Engineer: How does an antibody grip a mostly helical surface where aromatic and aliphatic side chains lie among charged ones? The target is a DUF86 domain-containing protein from Propionibacteriales.

Its sequence: MRRPEYLYVHEMRAAAARIVDIVGASDLQEPERERDRVDALLWNYTVLGEAAASLSQEFREQHAGIVWRRPIGLRNRIVHGYWSIDTEILIVTAKNDLPGLLEQLDELLICLEQDP

The starting Fv: VH: EVQLVESGAEVKKPGASVKVSCKASGYTFTDYMIHWVRQAPGQRLEWMGWIIPNLGLTKYSQKFQDRVTITRDTSASTAYMELSSLRSEDTAIYYCAREFYYDDDDDNGSAASYLDYWGQGTLVTVSS VL: QSALTQPASVSGSPGQSITISCTGTSSNIGYHDYVSWFQQHPGKAPKLMLYDVSKRPSGVSSRFSGSKSGNTASLTISGLQAEDEADYYCSSKENIFTFVFGGGTKLTVL

Predicted complex (target, then binder):
């Protein structure tokens, strides 16, 4: 049986990977397709933050090398109607921050898998 | 004061659809998620799905995703839940509920999320 | 979807304390502190009484308190009053987007 931490970290990893893939596509210049891709980004950032928020505080404190509050905070701004969310912020976050987070999550999943 | 006022009771035949409304007042509608939850007679509460009103983004429970559609009209501060292909077991009270979010962001990502205000419930009866 | 277990009914006399239990699993109540309690009078909307196990929203009497031990959350009502007679529901987060609910407990004040 998988621990709850494994399930939530796995969801974070999957969402972050989808965000990187969406931003990695080179055609954000088409407004109609950009709207669909922006909605996909917003969804996956919501999943990322919601999964992070579902982990216990004790677990997050034990793994404080991961900055848990950032995906949670971005999810909160998306959910609470923060109309100032710039698409460029979503793209820059995906390019600059998420690759490092993915490496941390991959390492964490390996540790959690050895302790099912 | 925060209020969620739902539309009136409905009587439907099997195979029909129902659309229940949930009008919000006393707060900024687009700042909070809306959930839909139902309760059949003698049964526990069942979560059906949610909507983020400012974006129109939705998530449905696996049980209902083929039959439920949640929408909103931001100019009317109103969320809607439509359930199609009705069956007798869909006879239930349907509630909307607002999700309150609390983020203690200086506490390394501590957060809380709960359903703080509920509509009065809409009885949907499905009978031949 | 998992269910949280509540007793079908509890009763008490005015002035007494009563406790309503809500038992889940190590994956919901046993893991999360996202436990809420709702009060519902007949024909009325549910009202949030407690969140995060033990926190009271503004305007909720301090007679309502909550706790958790293991997989079981508890709502305690002290100084029981006639208007406390209602149905009480617990809820907990189940996964990243869903809540699981208890079946409800009818509180009768004798």
């Amino acid at each position: 049986m998988r621990r709850p931490e494994y399930l939530y970290v796995h969801e974070m990893r999957a969402a972050a990977a989808r965000i990187v893939d969406i931003v990695g596509a080179s055609d954000l210049q088409e407004p109609e397709r950009e709207r669909d891709r922006v909605d996909a980004l917003l969804w996956n950032y919501t999943v990322l933050g919601e999964a992070a928020a579902s982990l216990s505080q004790e677990f997050r404190e034990q793994h404080a090398g991961i900055v848990w509050r950032r995906p949670i905070g971005l999810r909160n701004r998306i959910v609470h109607g923060y109309w100032s969310i710039d698409t460029e912020i979503l793209i820059v976050t995906a390019k600059n921050d998420l690759p490092g987070l993915l490496e941390q999550l991959d390492e964490l999943l390996i540790c959690l898998e050895q302790d099912p | 004061e925060v209020q969620l006022v739902e539309s009136g009771a409905e009587v439907k035949k099997p195979g029909a659809s129902v659309k229940v409304s949930c009008k919000a007042s006393g707060y900024t509608f687009t700042d909070y998620m809306i959930h839909w939850v139902r309760q059949a007679p003698g049964q526990r509460l069942e979560w059906m799905g949610w909507i983020i009103p400012n974006l129109g983004l939705t998530k449905y429970s696996q049980k209902f995703q083929d039959r439920v559609t949640i929408t909103r009209d931001t100019s009317a501060s109103t969320a809607y839940m439509e359930l199609s292909s009705l069956r007798s077991e869909d006879t239930a009270i349907y509630y909307c509920a607002r999700e309150f979010y609390y983020d203690d962001d200086d506490d390394n990502g501590s957060a809380a999320s709960y359903l703080d205000y509920w509509g009065q419930g809409t009885l949907v009866t499905v009978s031949s | 979807q998992s269910a949280l277990t509540q007793p079908a009914s509890v009763s008490g006399s005015p002035g007494q304390s009563i406790t309503i239990s809500c038992t889940g699993t190590s994956s919901n109540i046993g893991y999360h502190d996202y436990v809420s309690w709702f009060q519902q009078h007949p024909g009325k909307a549910p009202k949030l009484m407690l969140y995060d196990v033990s926190k009271r929203p503004s305007g909720v009497s301090s007679r309502f308190s909550g706790s958790k031990s293991g997989n079981t959350a508890s709502l305690t009502i002290s100084g029981l009053q006639a208007e406390d007679e209602a149905d009480y529901y617990c809820s907990s987060k189940e996964n990243i987007f869903t809540f699981v609910f208890g079946g409800g407990t009818k509180l009768t004040v004798l």

Analyst: Every structure and outcome here is predicted, and none is measured. Numbering is sequential along each chain. Binder residues carry VH or VL, and unprefixed ones belong to the target. The baseline is the best design so far.

Engineer: How does VH S110W in CDR-H3, with VL I96A in CDR-L3, fare against the starting design?

Analyst: It is predicted to fare worse, with no reliable bound arrangement. VL I96 rests against Y8, E50 and A51, while VH S110 has no stable partner. Alanine may sacrifice packing, or tryptophan may crowd the interface.

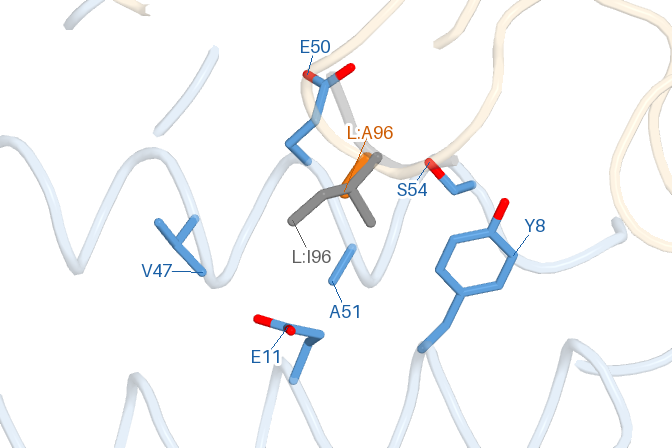
VL I96A near target Y8, E50 and A51, with the old side chain gray, the new orange and target residues blue. In every panel, a dashed line is a polar contact in that particular model; a bond that most other predictions lack is treated as absent in the text.

Engineer: Are VH Y101M, VL I96T and VL F97Y, in the CDR3 loops, favourable for binding?

Analyst: Together they look neutral in the prediction, so the baseline stays. Methionine loses the tyrosine's hydrogen bond to N76, keeps H80 and reaches V79. Both new VL hydroxyls bond to E11, but VL H32 loses its bonds to Y8 and S54. Gains and losses may cancel.

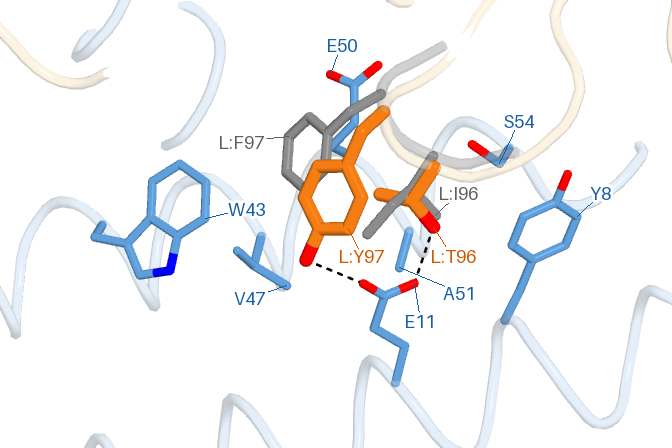
VL I96T and VL F97Y near target E11, W43 and E50.

Engineer: Where does the variant with VH L55I in CDR-H2 and VL Y31A in CDR-L1 stand?

Analyst: Behind the baseline, as modelled, and without a dependable placement. VL Y31 covers P4, E5, Y8, L55 and S56, hydrogen bonding to E5 and the S56 backbone. Alanine probably covers too little, though isoleucine could also disturb the fit of VH L55 against L42 and I78.

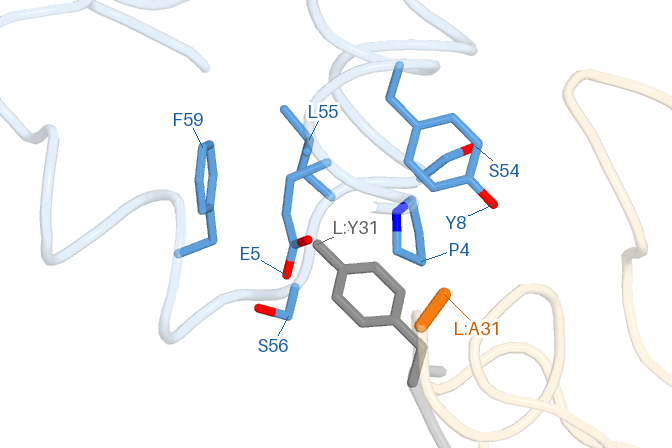
VL Y31A near target P4, E5 and Y8.

Engineer: How do VH M33F, VL S26F and VL Y31V, in the CDR1 loops, alter recognition?

Analyst: Predicted recognition worsens. In the baseline, VH M33 lies against V79 and VL S26 grazes P4. Two bulky rings arrive as the tyrosine leaves, but with no trustworthy complex, no single replacement can be blamed.

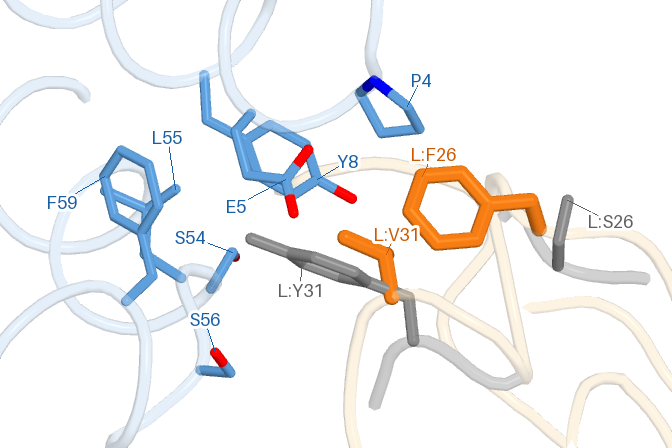
VL Y31V and VL S26F near target P4, E5 and Y8.

Engineer: Are VH Y32D in CDR-H1 and VH L57F in CDR-H2 likely to make the binder stickier?

Analyst: Yes, far stickier by prediction, and this becomes the baseline. Phenylalanine settles against L42 and W43, which leucine only brushes. Aspartate skims H80, where tyrosine has no lasting contact. Fuller hydrophobic packing plausibly helps, although VH L55 loses L42, VL I96 loses Y8, and neither replacement appears alone.

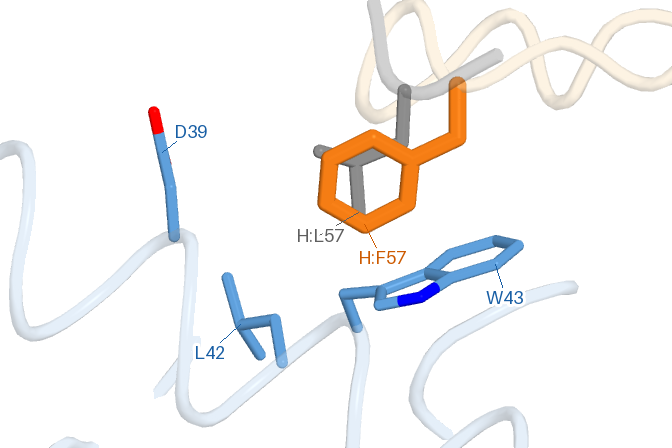
VH L57F near target D39, L42 and W43.

Engineer: Your verdict on VL Y31I with VL I96E: help, hindrance or neither?

Analyst: A large predicted hindrance, leaving the binding geometry unresolved. Isoleucine cannot make the tyrosine's bond to S56, and glutamate would put negative charge beside E50, probably inviting repulsion.

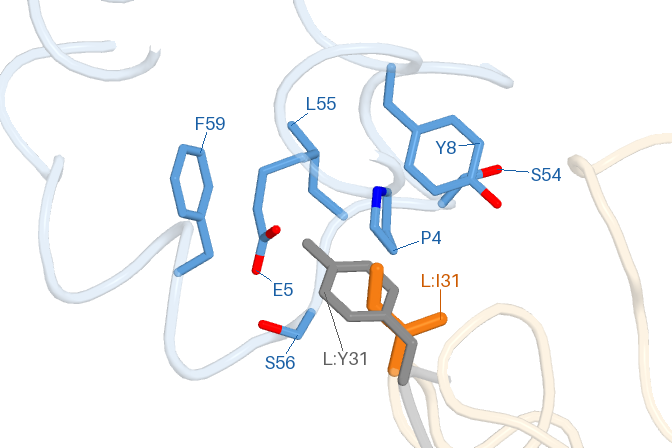
VL Y31I, laid onto the earlier design's pose, near target P4, Y8 and S56.

Engineer: How does VH N54L in CDR-H2 fare with VL F97Y?

Analyst: Worse, by prediction. Like the asparagine, leucine only brushes I78 and G81. Tyrosine keeps W43 and V47 but loses T46 and E50, while VL I96 regains Y8. The hydroxyl finds no E11 bond this time, so it may be poorly accommodated.

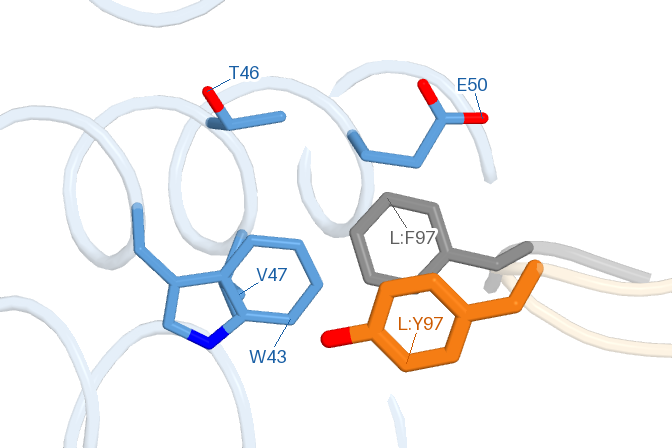
VL F97Y near target W43, T46, V47 and E50.

Engineer: Is VH D104W in CDR-H3, with VL Y31H and VL K93H, favourable?

Analyst: Strongly unfavourable, as computed, with no convincing complex. VH D104 has no regular partner, but VL K93 in CDR-L3 forms a salt bridge with E50. Shorter, mostly neutral histidine probably forfeits that, and the tyrosine's packing is at risk too.

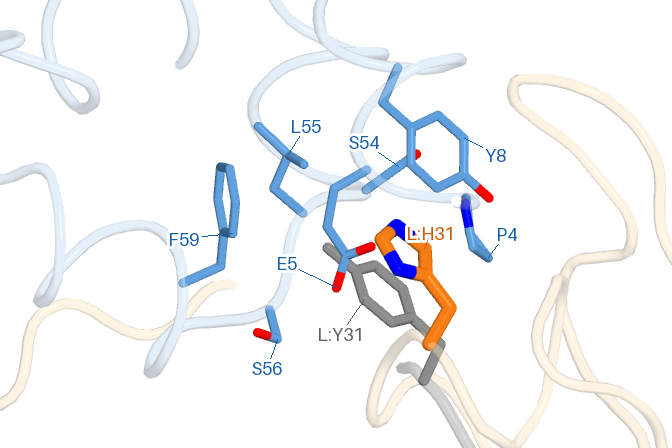
VL Y31H near target P4, E5 and Y8.

Engineer: Where do VH M33E, VH D106P and VL Y31E leave the design?

Analyst: Far behind the baseline in predicted binding, and its placement is uncertain. One glutamate would face hydrophobic V79 and the other acidic E5, both plausible mismatches. VH D106 holds no steady contact, though proline could reshape CDR-H3.

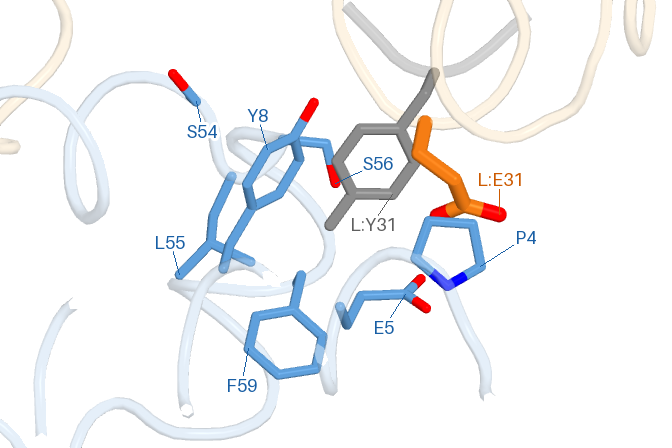
VL Y31E near target E5, Y8 and S56.

Engineer: How do VH Y101P and VH G109E, both in CDR-H3, alter recognition?

Analyst: Modelled recognition improves, and both carry forward. Proline keeps H80 but gives up N76 and Y82. Where glycine only grazes the target, glutamate bonds to R60 through its own backbone. The VH S110 backbone now bonds to N76 and VH A111 meets R75, suggesting a better-seated loop.

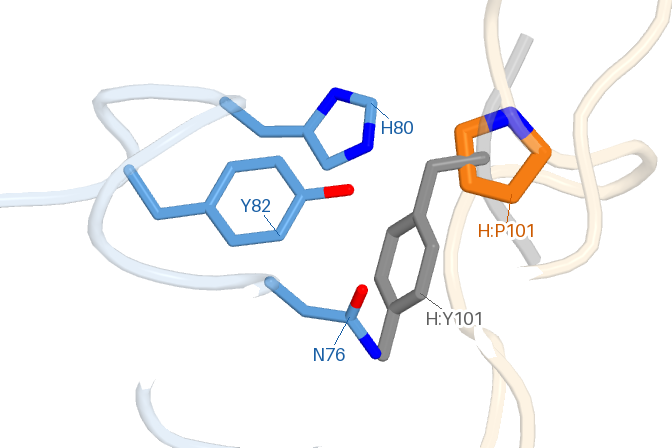
VH Y101P near target N76, H80 and Y82.

Engineer: Are VH D31R, VH M33L and VH F100P likely to make it stickier?

Analyst: Yes, it is expected to be stickier, giving a new baseline. Their own contacts persist: respectively a backbone bond to H80, packing against V79 and a light touch on H80. The benefit may be indirect, as VH L55 gains I78, VH P101 gains Y82 and the VH D107 backbone bonds to N76.

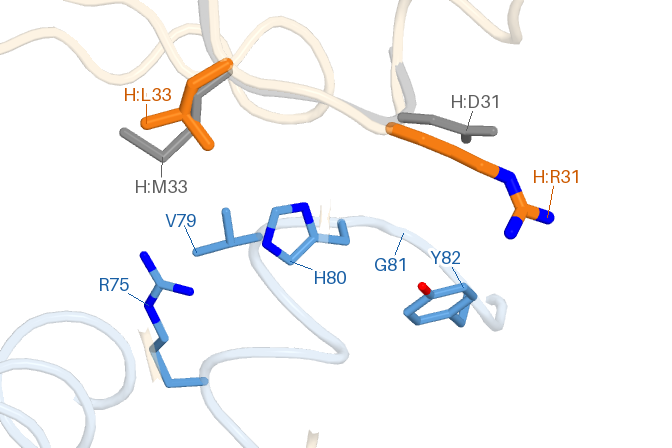
VH D31R and VH M33L near target V79, H80 and Y82.

Engineer: What is the verdict on VH E109G, VL Y31V and VL Y34Q?

Analyst: A predicted help, and all three join the baseline. Glycine drops the R60 bond. Valine keeps P4, E5 and Y8 but releases L55 and S56, and glutamine preserves the bond to the A53 backbone. Elsewhere VL D33 gains S56, VH K59 gains W43 and VH A111 gains A53, while CDR-H3 loses contacts with N76 and G73. Those gains may compensate. Since VL Y31V also appears in an earlier, poorer variant, its companions seem to matter.

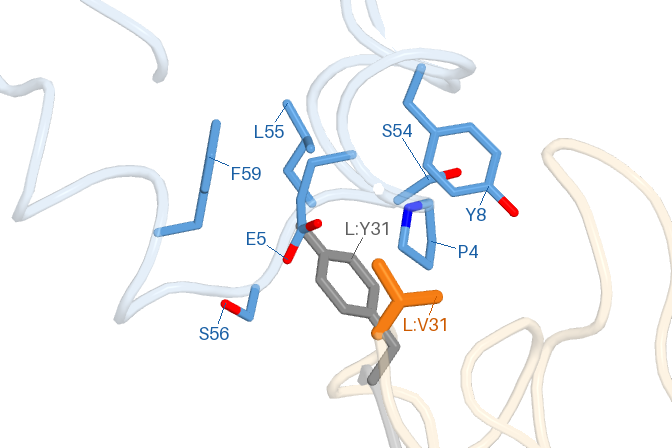
VL Y31V near target P4, E5 and Y8.

Engineer: How does the variant with VH L55N, VL D33K and VL N95S fare?

Analyst: Far worse, as modelled. VL D33 in CDR-L1 lies against S56 and bonds to the Q57 backbone, and lysine does neither. Asparagine loosens the packing against I78, while serine, like VL N95, only skims Y8. VL F97 gains T46, but VH contacts with W43, Y82 and N76 disappear, so the damage looks distributed.

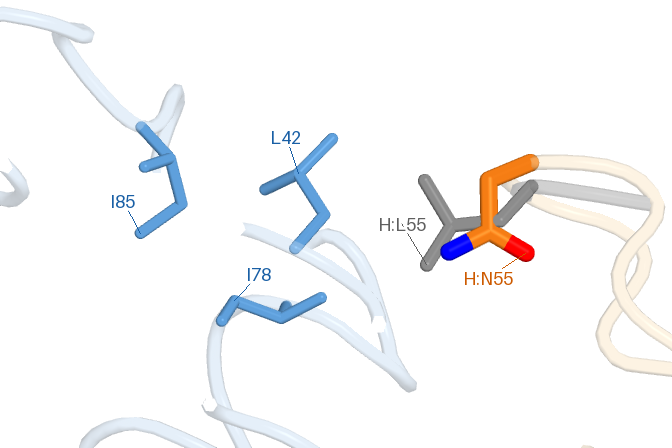
VH L55N near target L42, I78 and I85.

Engineer: Is VH G109P with VL D33Y favourable or unfavourable?

Analyst: Strongly unfavourable in the prediction. Proline adds a backbone bond to R60 and firmer contact with R69 and I72. Tyrosine lies against L55 and S56, exchanging the bond to Q57 for one to the A53 backbone. VH K59 loses W43 and VL K93 loses S54. These mixed changes do not explain so large a drop.

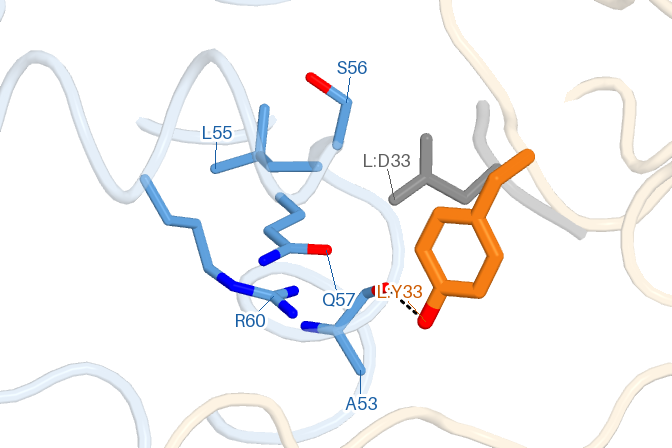
VL D33Y near target A53, S56 and Q57.

Engineer: Where does the variant with VH R31F, VH N54F and VL D33S stand?

Analyst: Far behind the baseline, as computed. VH F31 keeps the H80 bond but trades Y82 for G81. VH F54 reaches G81 and I85 but loses the asparagine's bond to the I78 backbone. Serine releases S56 and Q57, and VH S110 loses N76. These lost hydrogen bonds may outweigh new VH Y102 contacts with E50, A53 and R75.

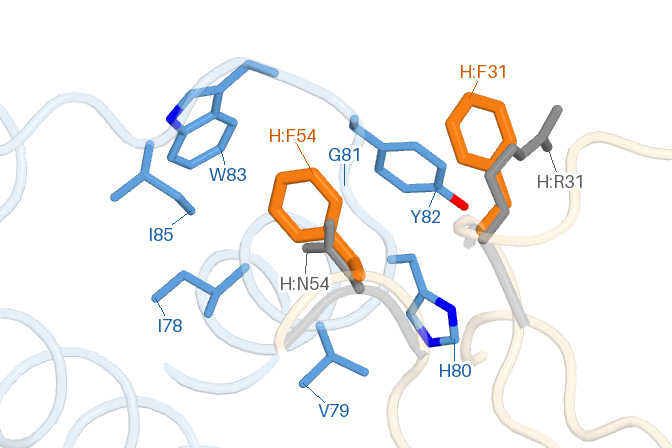
VH N54F and VH R31F near target I78, G81, Y82 and I85.

Engineer: Which design comes out best overall?

Analyst: The one carrying D31R, Y32D, M33L, L57F, F100P and Y101P in VH, with Y31V and Y34Q in VL. It is predicted to bind far better than the start, with a confidently modelled interface.

Its sequence: VH: EVQLVESGAEVKKPGASVKVSCKASGYTFTRDLIHWVRQAPGQRLEWMGWIIPNLGFTKYSQKFQDRVTITRDTSASTAYMELSSLRSEDTAIYYCAREPPYDDDDDNGSAASYLDYWGQGTLVTVSS VL: QSALTQPASVSGSPGQSITISCTGTSSNIGVHDQVSWFQQHPGKAPKLMLYDVSKRPSGVSSRFSGSKSGNTASLTISGLQAEDEADYYCSSKENIFTFVFGGGTKLTVL

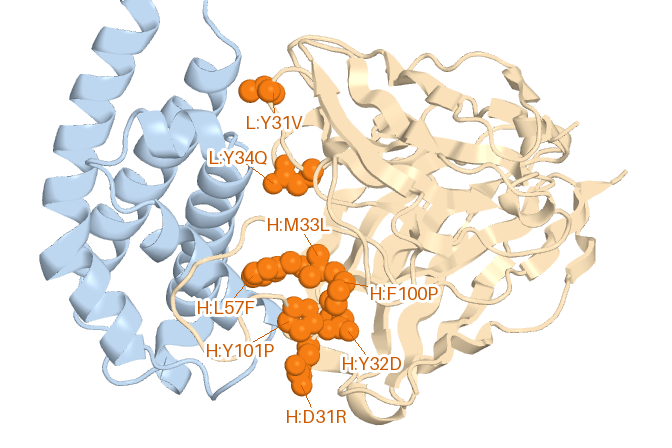
The final complex, with the target pale blue, the binder pale orange and side chains that differ from the start as orange spheres.

Engineer: What does this target want from a binder?

Analyst: The predictions favour phenylalanines at VH 57 and VL 97 around W43, aliphatic side chains at VH 33, 52 and 55 against I78 and V79, and VL I96 beside a VL K93 salt bridge to E50. They also favour polar partners for the target's backbone: VH N54, VL H32, VL Q34 and VL D33. Every variant replacing that aspartate does far worse, though always alongside other replacements.

Large rings are not needed everywhere: proline serves at VH 101 against H80 and Y82, and valine can serve at VL 31 against P4, E5 and Y8. With the caution that replacements come in groups, the predictions argue against acids facing E5, E50 or V79, alanine at VL 31 or 96, and bulk that costs a hydrogen bond to the target's backbone.